User: The target is the energy transducer TonB from Prevotella sp.

Target sequence: MKTINCIIMLLGMCMTINAQGLKTYSAHISVMKVEKKVEDKVFDVVEQYPSFPGGEGAMFSYISNNLQYPEKAQKNGIQGRVFIKFIVEKDGSISNVEVNRSVDPDLDNEAMRVIKNMPKWNPAKQNGTEVRAYYYVPVAFRLK

Starting minibinder: KKKIKKILKNIATMLFHLYMRIIDDEDPDFAVEMYATITEIADDDDDDDDDDKIKKIYEYLFIFMFYIIIKIYKKIKK

This is the structural model for those sequences.
Amino acid sequence: MKTINCIIMLLGMCMTINAQGLKTYSAHISVMKVEKKVEDKVFDVVEQYPSFPGGEGAMFSYISNNLQYPEKAQKNGIQGRVFIKFIVEKDGSISNVEVNRSVDPDLDNEAMRVIKNMPKWNPAKQNGTEVRAYYYVPVAFRLK
Amino acid sequence: KKKIKKILKNIATMLFHLYMRIIDDEDPDFAVEMYATITEIADDDDDDDDDDKIKKIYEYLFIFMFYIIIKIYKKIKK
């Protein structure tokens, strides 16, 4: 039941893009709001997602430049892509940093460290108002 | 046209977040590469071929959406 609803949402999003993208998209987002709970709500779907200063390219460069391969994992040949889930607050600060997909405890901890040390993001916006939103970042650990 | 690229980038982010919430995939590299490719094309400031860039983004979005649908279907069948 839940998975079928996801497929329907996906197809509906596609039709929205093809038919009347901007207007329909804005209308759907507005209807989904619950006024009384909006201030504390953390959005999964927003009109404007949070962004790292300088864009997604700058974000990946920041991660690459600040990532330190844990020695134990490196010696053991452990590689992978750790997925970190966090909240971007209304002021752009990062909170609730957690591992969404784990690879190895040492890699997970380093990925979280890099995310926690990021500068403030541009916050998400919904109907012109800054909102709290979830974000997912892949952190790749590859050995040469 | 810059507005369209921004909307399409938001949709790619939404699809990637949906993938992350629903699909527990052993090999997520394709989803990450699709997301990264779409966002790189959308963030490109080169205005020479914006119509071609938008067309590429549409093609990649349909492929990514189809990929996600297949993954959801496989998860249901298990």

The structures and binding outcomes here are computational estimates, and none has been measured.

The first candidate makes the binder replacements M14F, F16I, I23Q and T39R. How does it fare?

Advisor: In the starting baseline, M14 rests on target V45 and Y49, and F16 on target F83 and P138. I23 makes a backbone hydrogen bond to target R101, while T39 grazes target E56. Computed binding goes down sharply, and no reliable pose emerges. Removing the F16 ring may cost aromatic packing, but the replacements cannot be judged separately.

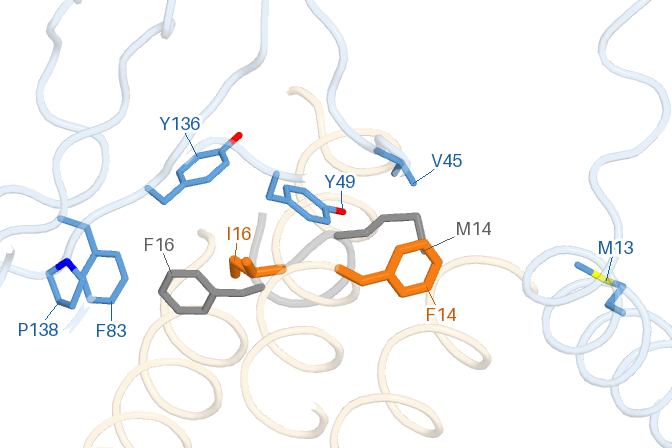
M14F and F16I near target V45, Y49, F83 and P138, with old side chains gray, new ones orange and target residues blue. Dashes in these pictures mark polar contacts in a single prediction; the text follows the consensus of the predictions, so the two can differ.

User: What about K9R alone?

Advisor: K9, in the first helix, only brushes target E56. The score is essentially unchanged, so the baseline stays. R9 forms a salt bridge with E56, and binder Y35 also reaches that glutamate. An exposed ion pair may gain little because water already solvates both charges well.

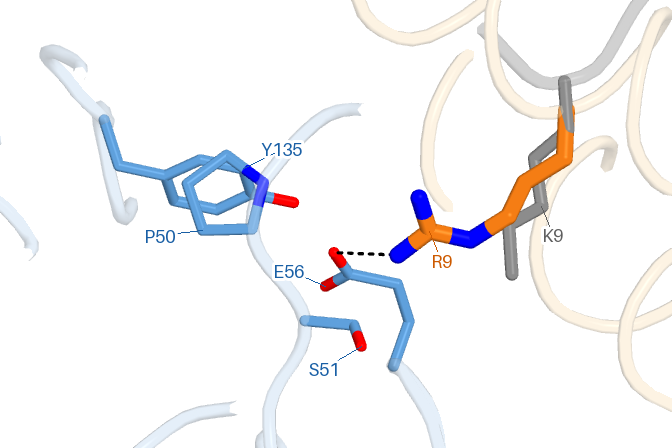
K9R with target S51, E56 and Y135.

User: What happens with F16W, Y19L, D24S and D43Q?

Advisor: F16 lies against target F83 and P138. Y19 and D24 skim target R101, and D43 skims target E56. This candidate underperforms badly in silico and cannot be placed with confidence. Tryptophan may be too bulky at 16, the best engaged of these positions, though the other replacements could contribute.

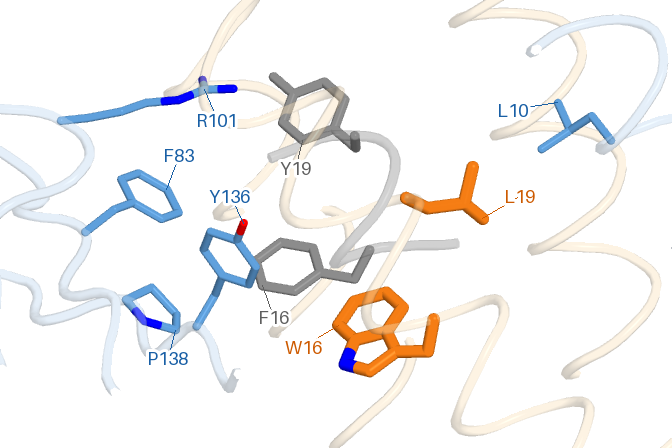
F16W and Y19L with target F83, R101 and P138.

User: And R21W by itself?

Advisor: R21 reaches from the first helix to target D44 and Y136. The replacement is predicted to diminish binding greatly, leaving the pose uncertain. A flexible, positive side chain plausibly suits a site bordered by an aspartate and a tyrosine better than a rigid, neutral indole.

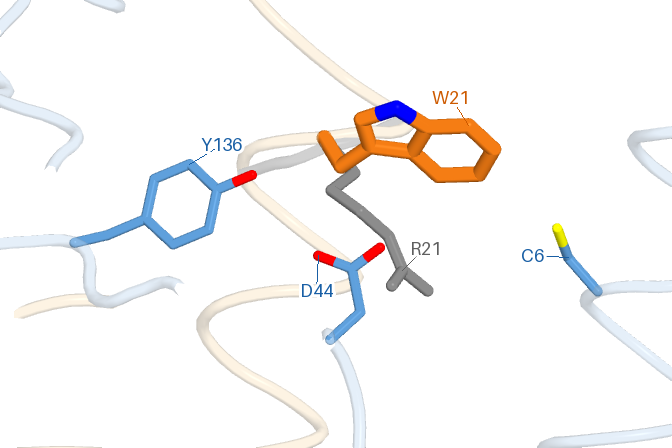
R21W with target D44 and Y136.

User: How do I7R, F16Y, M65I and I72V do together?

Advisor: Only F16 has steady target contacts, with F83 and P138. The candidate is inferior by the score and has no dependable pose. The added hydroxyl may fit poorly against those nonpolar partners, or the other replacements may disturb the binder's own helix packing.

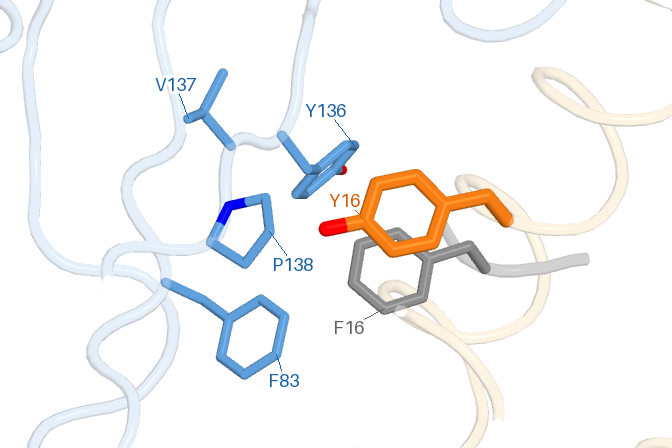
F16Y with target F83, Y136 and P138.

User: What about T13K, V32L, F62Q and I69Y?

Advisor: T13 touches target Y49 and Y135, and V32 nestles among target R81, F83 and P138. F62 and I69, in the third helix, have no lasting target contact. The modelled interaction gets weaker, with the binder's placement unresolved. Longer side chains at 13 and 32 might crowd the interface, but neither is tested alone.

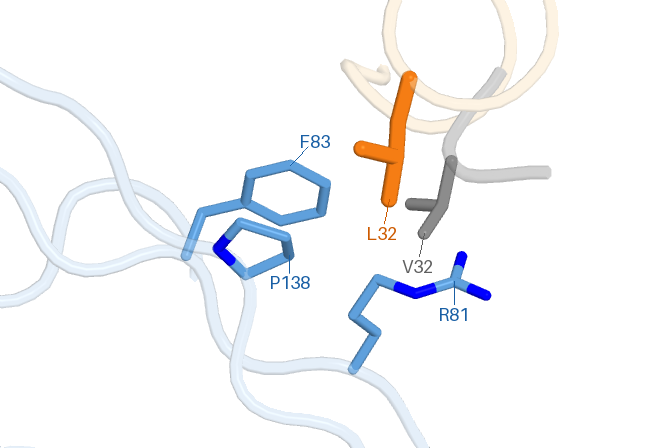
V32L with target R81, F83 and P138.

User: Next come K6V, H17F, M20Q and Y58E. What is predicted?

Advisor: H17 sits among target Y49, Y135 and Y136, while M20 spans target F83, N100, R101 and Y136. K6 grazes target Q48, and Y58 has no steady partner. Computed binding falls steeply, without a trustworthy pose. Removing polar atoms at 17 while adding them at 20 may mismatch both sites.

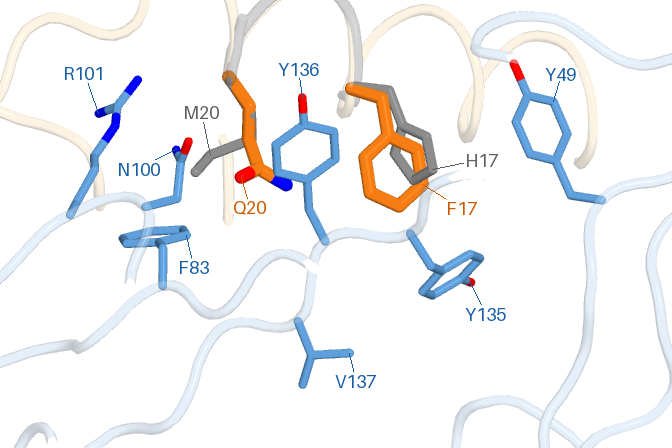
H17F and M20Q with target Y49, F83, Y135 and Y136.

User: And L8M, M14I, F16L and I22V?

Advisor: M14 covers target V45 and Y49, and F16 covers target F83 and P138. L8 and I22 make no regular target contact. The candidate is far inferior by the score, and its docking is unclear. All the new residues are hydrophobic, which suggests that shape matters too, whether at the interface or within the binder.

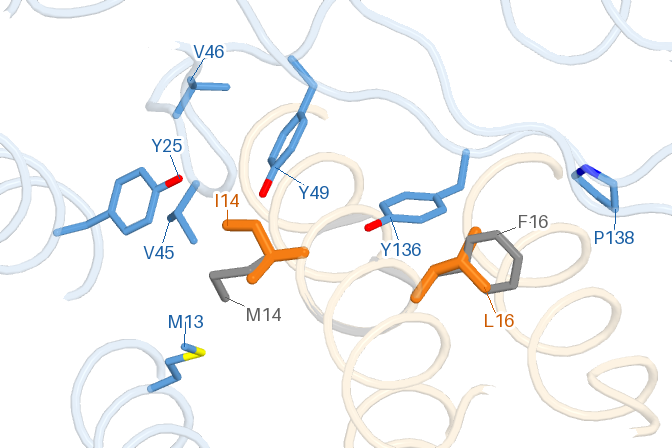
M14I and F16L with target V45, Y49 and P138.

User: What do K3F, I23D, V32Q and F62M do?

Advisor: I23 bonds through its backbone to target R101, and V32 meets target R81, F83 and P138. K3 and F62 lack steady target contacts. The modelled interaction gets much weaker, and no convincing complex forms. One possible cause is placing a polar amide at 32, against a phenyl ring and a proline.

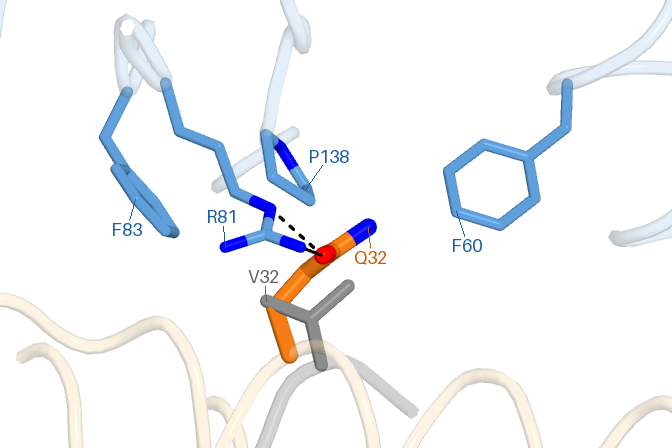
V32Q with target R81, F83 and P138.

User: What about A36K alone?

Advisor: A36, in the second helix, has no consistent contact with the target. The candidate outperforms the baseline in silico and takes its place. K36 now lies against target F60. Lysine probably spans a gap that alanine cannot, offering its hydrocarbon stem to the ring and perhaps its charge to the ring's face.

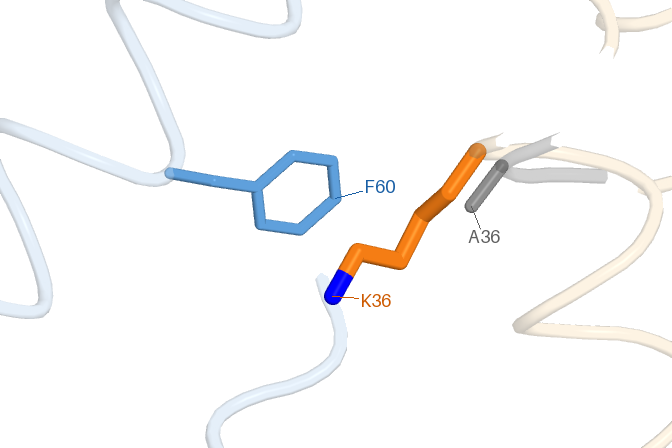
A36K with target F60.

User: With K36 in place, what does D25P do?

Advisor: D25, in the loop between the first two helices, makes a backbone hydrogen bond to target R101. Computed binding goes down by a wide margin. The pose shifts, P25 only brushes R101, and binder M20 and I23 lose their contacts with that arginine. Proline restricts the backbone and lacks an amide hydrogen, so it probably distorts the loop.

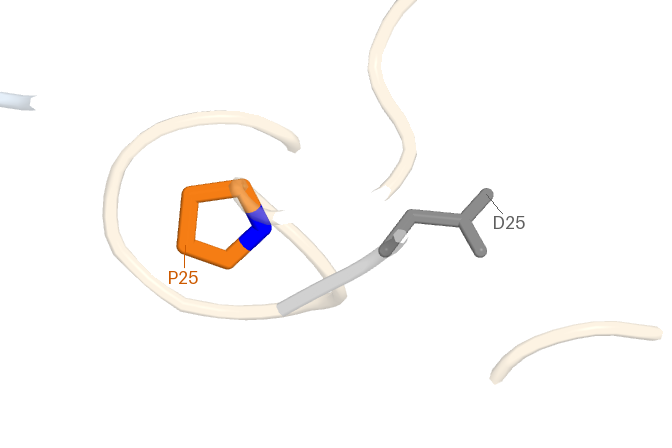
Close-up of D25P in the binder.

User: How about K6N, H17V, R21M and P28W?

Advisor: H17 contacts target Y49, Y135 and Y136, R21 contacts target D44 and Y136, and P28 contacts target F83. K6 has no steady partner here. The set is predicted to diminish binding severely and yields no credible pose. Losing the histidine ring, losing the arginine charge or crowding F83 could each be responsible.

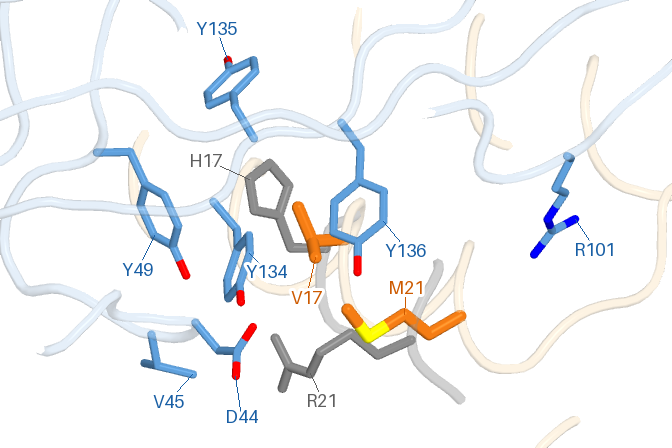
H17V and R21M with target D44, Y49, Y135 and Y136.

User: And F16V, I23E, K36G and T39K?

Advisor: In this baseline, F16 touches target F83, Y136 and P138. I23 bonds to target R101, K36 leans on target F60, and T39 meets target E56. The candidate strongly underperforms in silico, with no settled placement. Valine and glycine likely give up useful packing, and glycine may also loosen the helix.

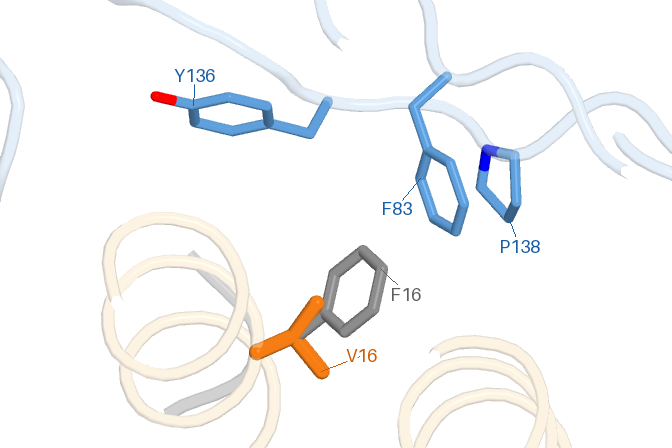
F16V with target F83, Y136 and P138.

User: What does H17W do on its own?

Advisor: H17 is surrounded by target Y49, Y135 and Y136. The modelled interaction gets far weaker, and the pose becomes unreliable. The larger indole probably does not fit among these tyrosines.

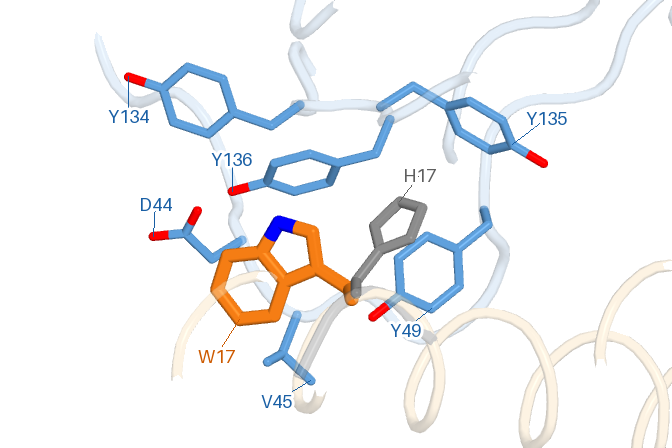
H17W with target Y49, Y135 and Y136.

User: And H17F on its own?

Advisor: It replaces the same histidine among the same target tyrosines. Computed binding goes down, though less than with tryptophan. F17 keeps those partners, but the pose shifts: binder T13 leaves target Y135, binder F16 leaves target F83, and binder M65 meets target L10. The site appears to prefer histidine's compact, polar ring over aromatic bulk.

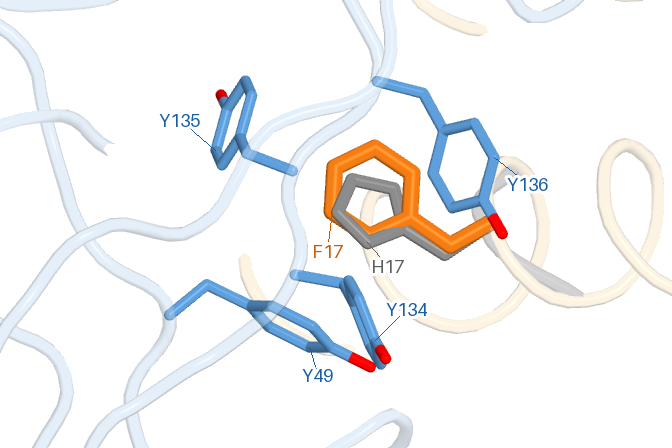
H17F with target Y49, Y135 and Y136.

User: What about H17W together with R21F, P28A and V32D?

Advisor: H17 and R21 share target Y136, with R21 also reaching target D44, while P28 and V32 share target F83. This candidate is greatly inferior by the score and has no clear binding mode. H17W alone already causes a large predicted loss, so little can be learned about the others.

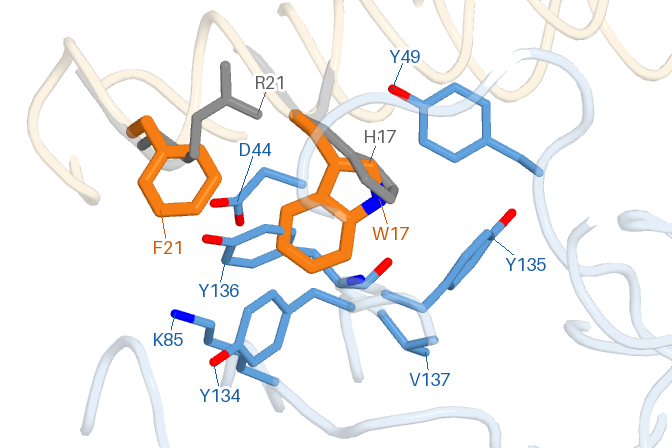
H17W and R21F with target D44, Y49 and Y136.

User: How do N10Q, M14F, D24N and Y35F fare?

Advisor: N10 hydrogen-bonds to the backbone of target E47 and Y49, and M14 rests on target V45 and Y49. D24 grazes target R101. Y35 touches target F60 and hydrogen-bonds to target Y135. The combination is predicted to boost binding and becomes the baseline.

Q10 keeps the bond to Y49 and lies along target Q48, while F14 retains the methionine's partners. N24 bonds to R101 through both backbone and side chain. F35 gives up the Y135 bond and sits against target E56 and F60. Binder P28 gains contact with R101 as M20 and I23 lose it. Aromatic packing at 14 or the new loop bonds may help, but no replacement is isolated. M14F also appears in the first candidate, so it seems unlikely to explain that loss alone.

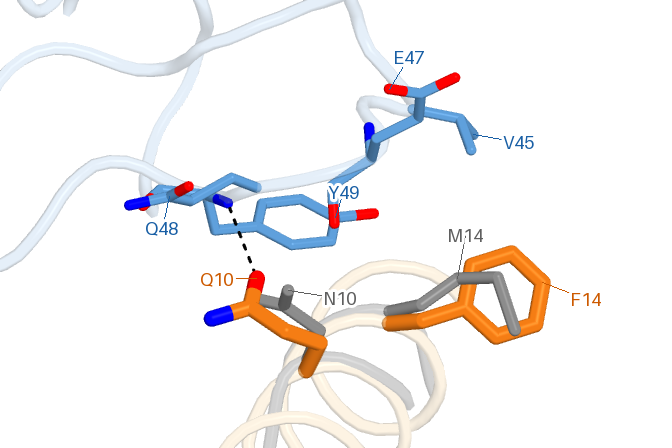
N10Q and M14F with target V45, E47, Q48 and Y49.

User: From there, what does M20V do?

Advisor: M20 now touches target F83 and Y136. The modelled interaction gets stronger, and V20 is carried forward. It keeps both partners, while binder E26 takes over from N24 in bonding to target R101 and binder D29 gains a salt bridge with target R142. A compact hydrophobic side chain may let the surrounding residues settle more closely.

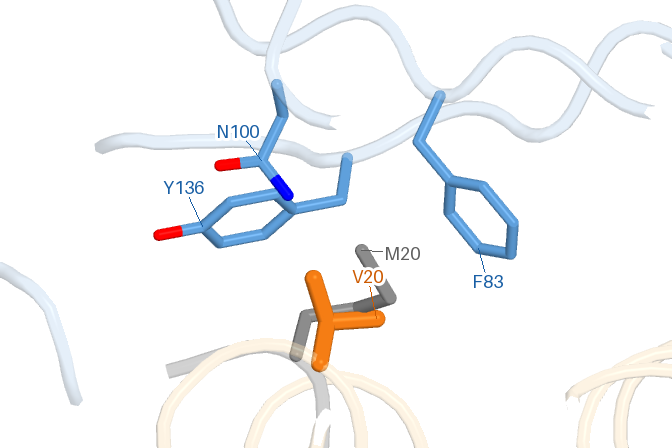
M20V with target F83, N100 and Y136.

User: What about K6N, E26D, T39A and K78Q?

Advisor: E26 holds target R101 by a backbone hydrogen bond and a salt bridge, and T39 touches target E56. K6 and K78 have no steady target contacts. The candidate is superior by the score and becomes the baseline.

N6 hydrogen-bonds to target Q48, D26 only skims R101, A39 stays against E56, and Q78 remains out of contact. Binder K9 now lies against E56, binder D43 no longer holds its negative charge close to that glutamate, and binder F35 leaves target F60. The new bond and reduced repulsion may outweigh the lost contacts, although the credit cannot be divided.

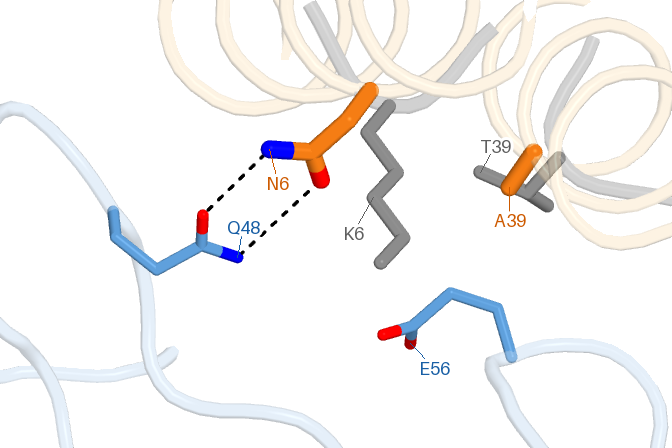
T39A and K6N with target Q48 and E56.

User: Which design is best overall, and what does this target want from a binder?

Advisor: The best is this last baseline, which far outperforms the start in silico and has a confidently predicted interface. It carries K6N, N10Q, M14F, M20V, D24N, E26D, Y35F, A36K, T39A and K78Q.

Final sequence: KKKIKNILKQIATFLFHLYVRIINDDDPDFAVEMFKTIAEIADDDDDDDDDDKIKKIYEYLFIFMFYIIIKIYKKIKQ

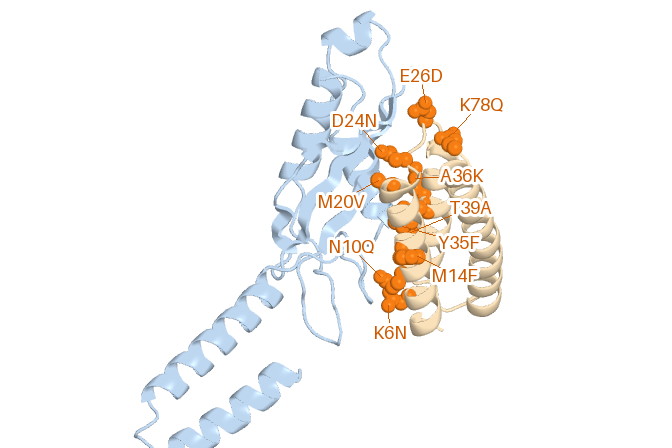
The whole final complex, with the target pale blue, the binder pale orange and side chains that differ from the start as orange spheres.

The predictions favor a close fit of the binder's first two helices against the target's aromatic residues. Single replacements give the clearest evidence: histidine at 17 among target Y49, Y135 and Y136, arginine at 21 beside target D44, compact valine at 20 against target F83 and Y136, and lysine at 36 reaching target F60.

Support is less direct for keeping F16, P28 and V32 as a nonpolar group around target F83, and for F14 over target V45 and Y49, since those positions change only in combinations. At the edges, the favored design has amides at 6 and 10 near target Q48, lysine at 9 and small alanine at 39 beside target E56, and aspartate at 29 pairing with target R81 and R142.

The predictions argue against larger rings at 17, tryptophan at 21, and proline at 25, where the loop backbone meets target R101. They also suggest that an added salt bridge need not improve binding when the underlying packing is left as it was.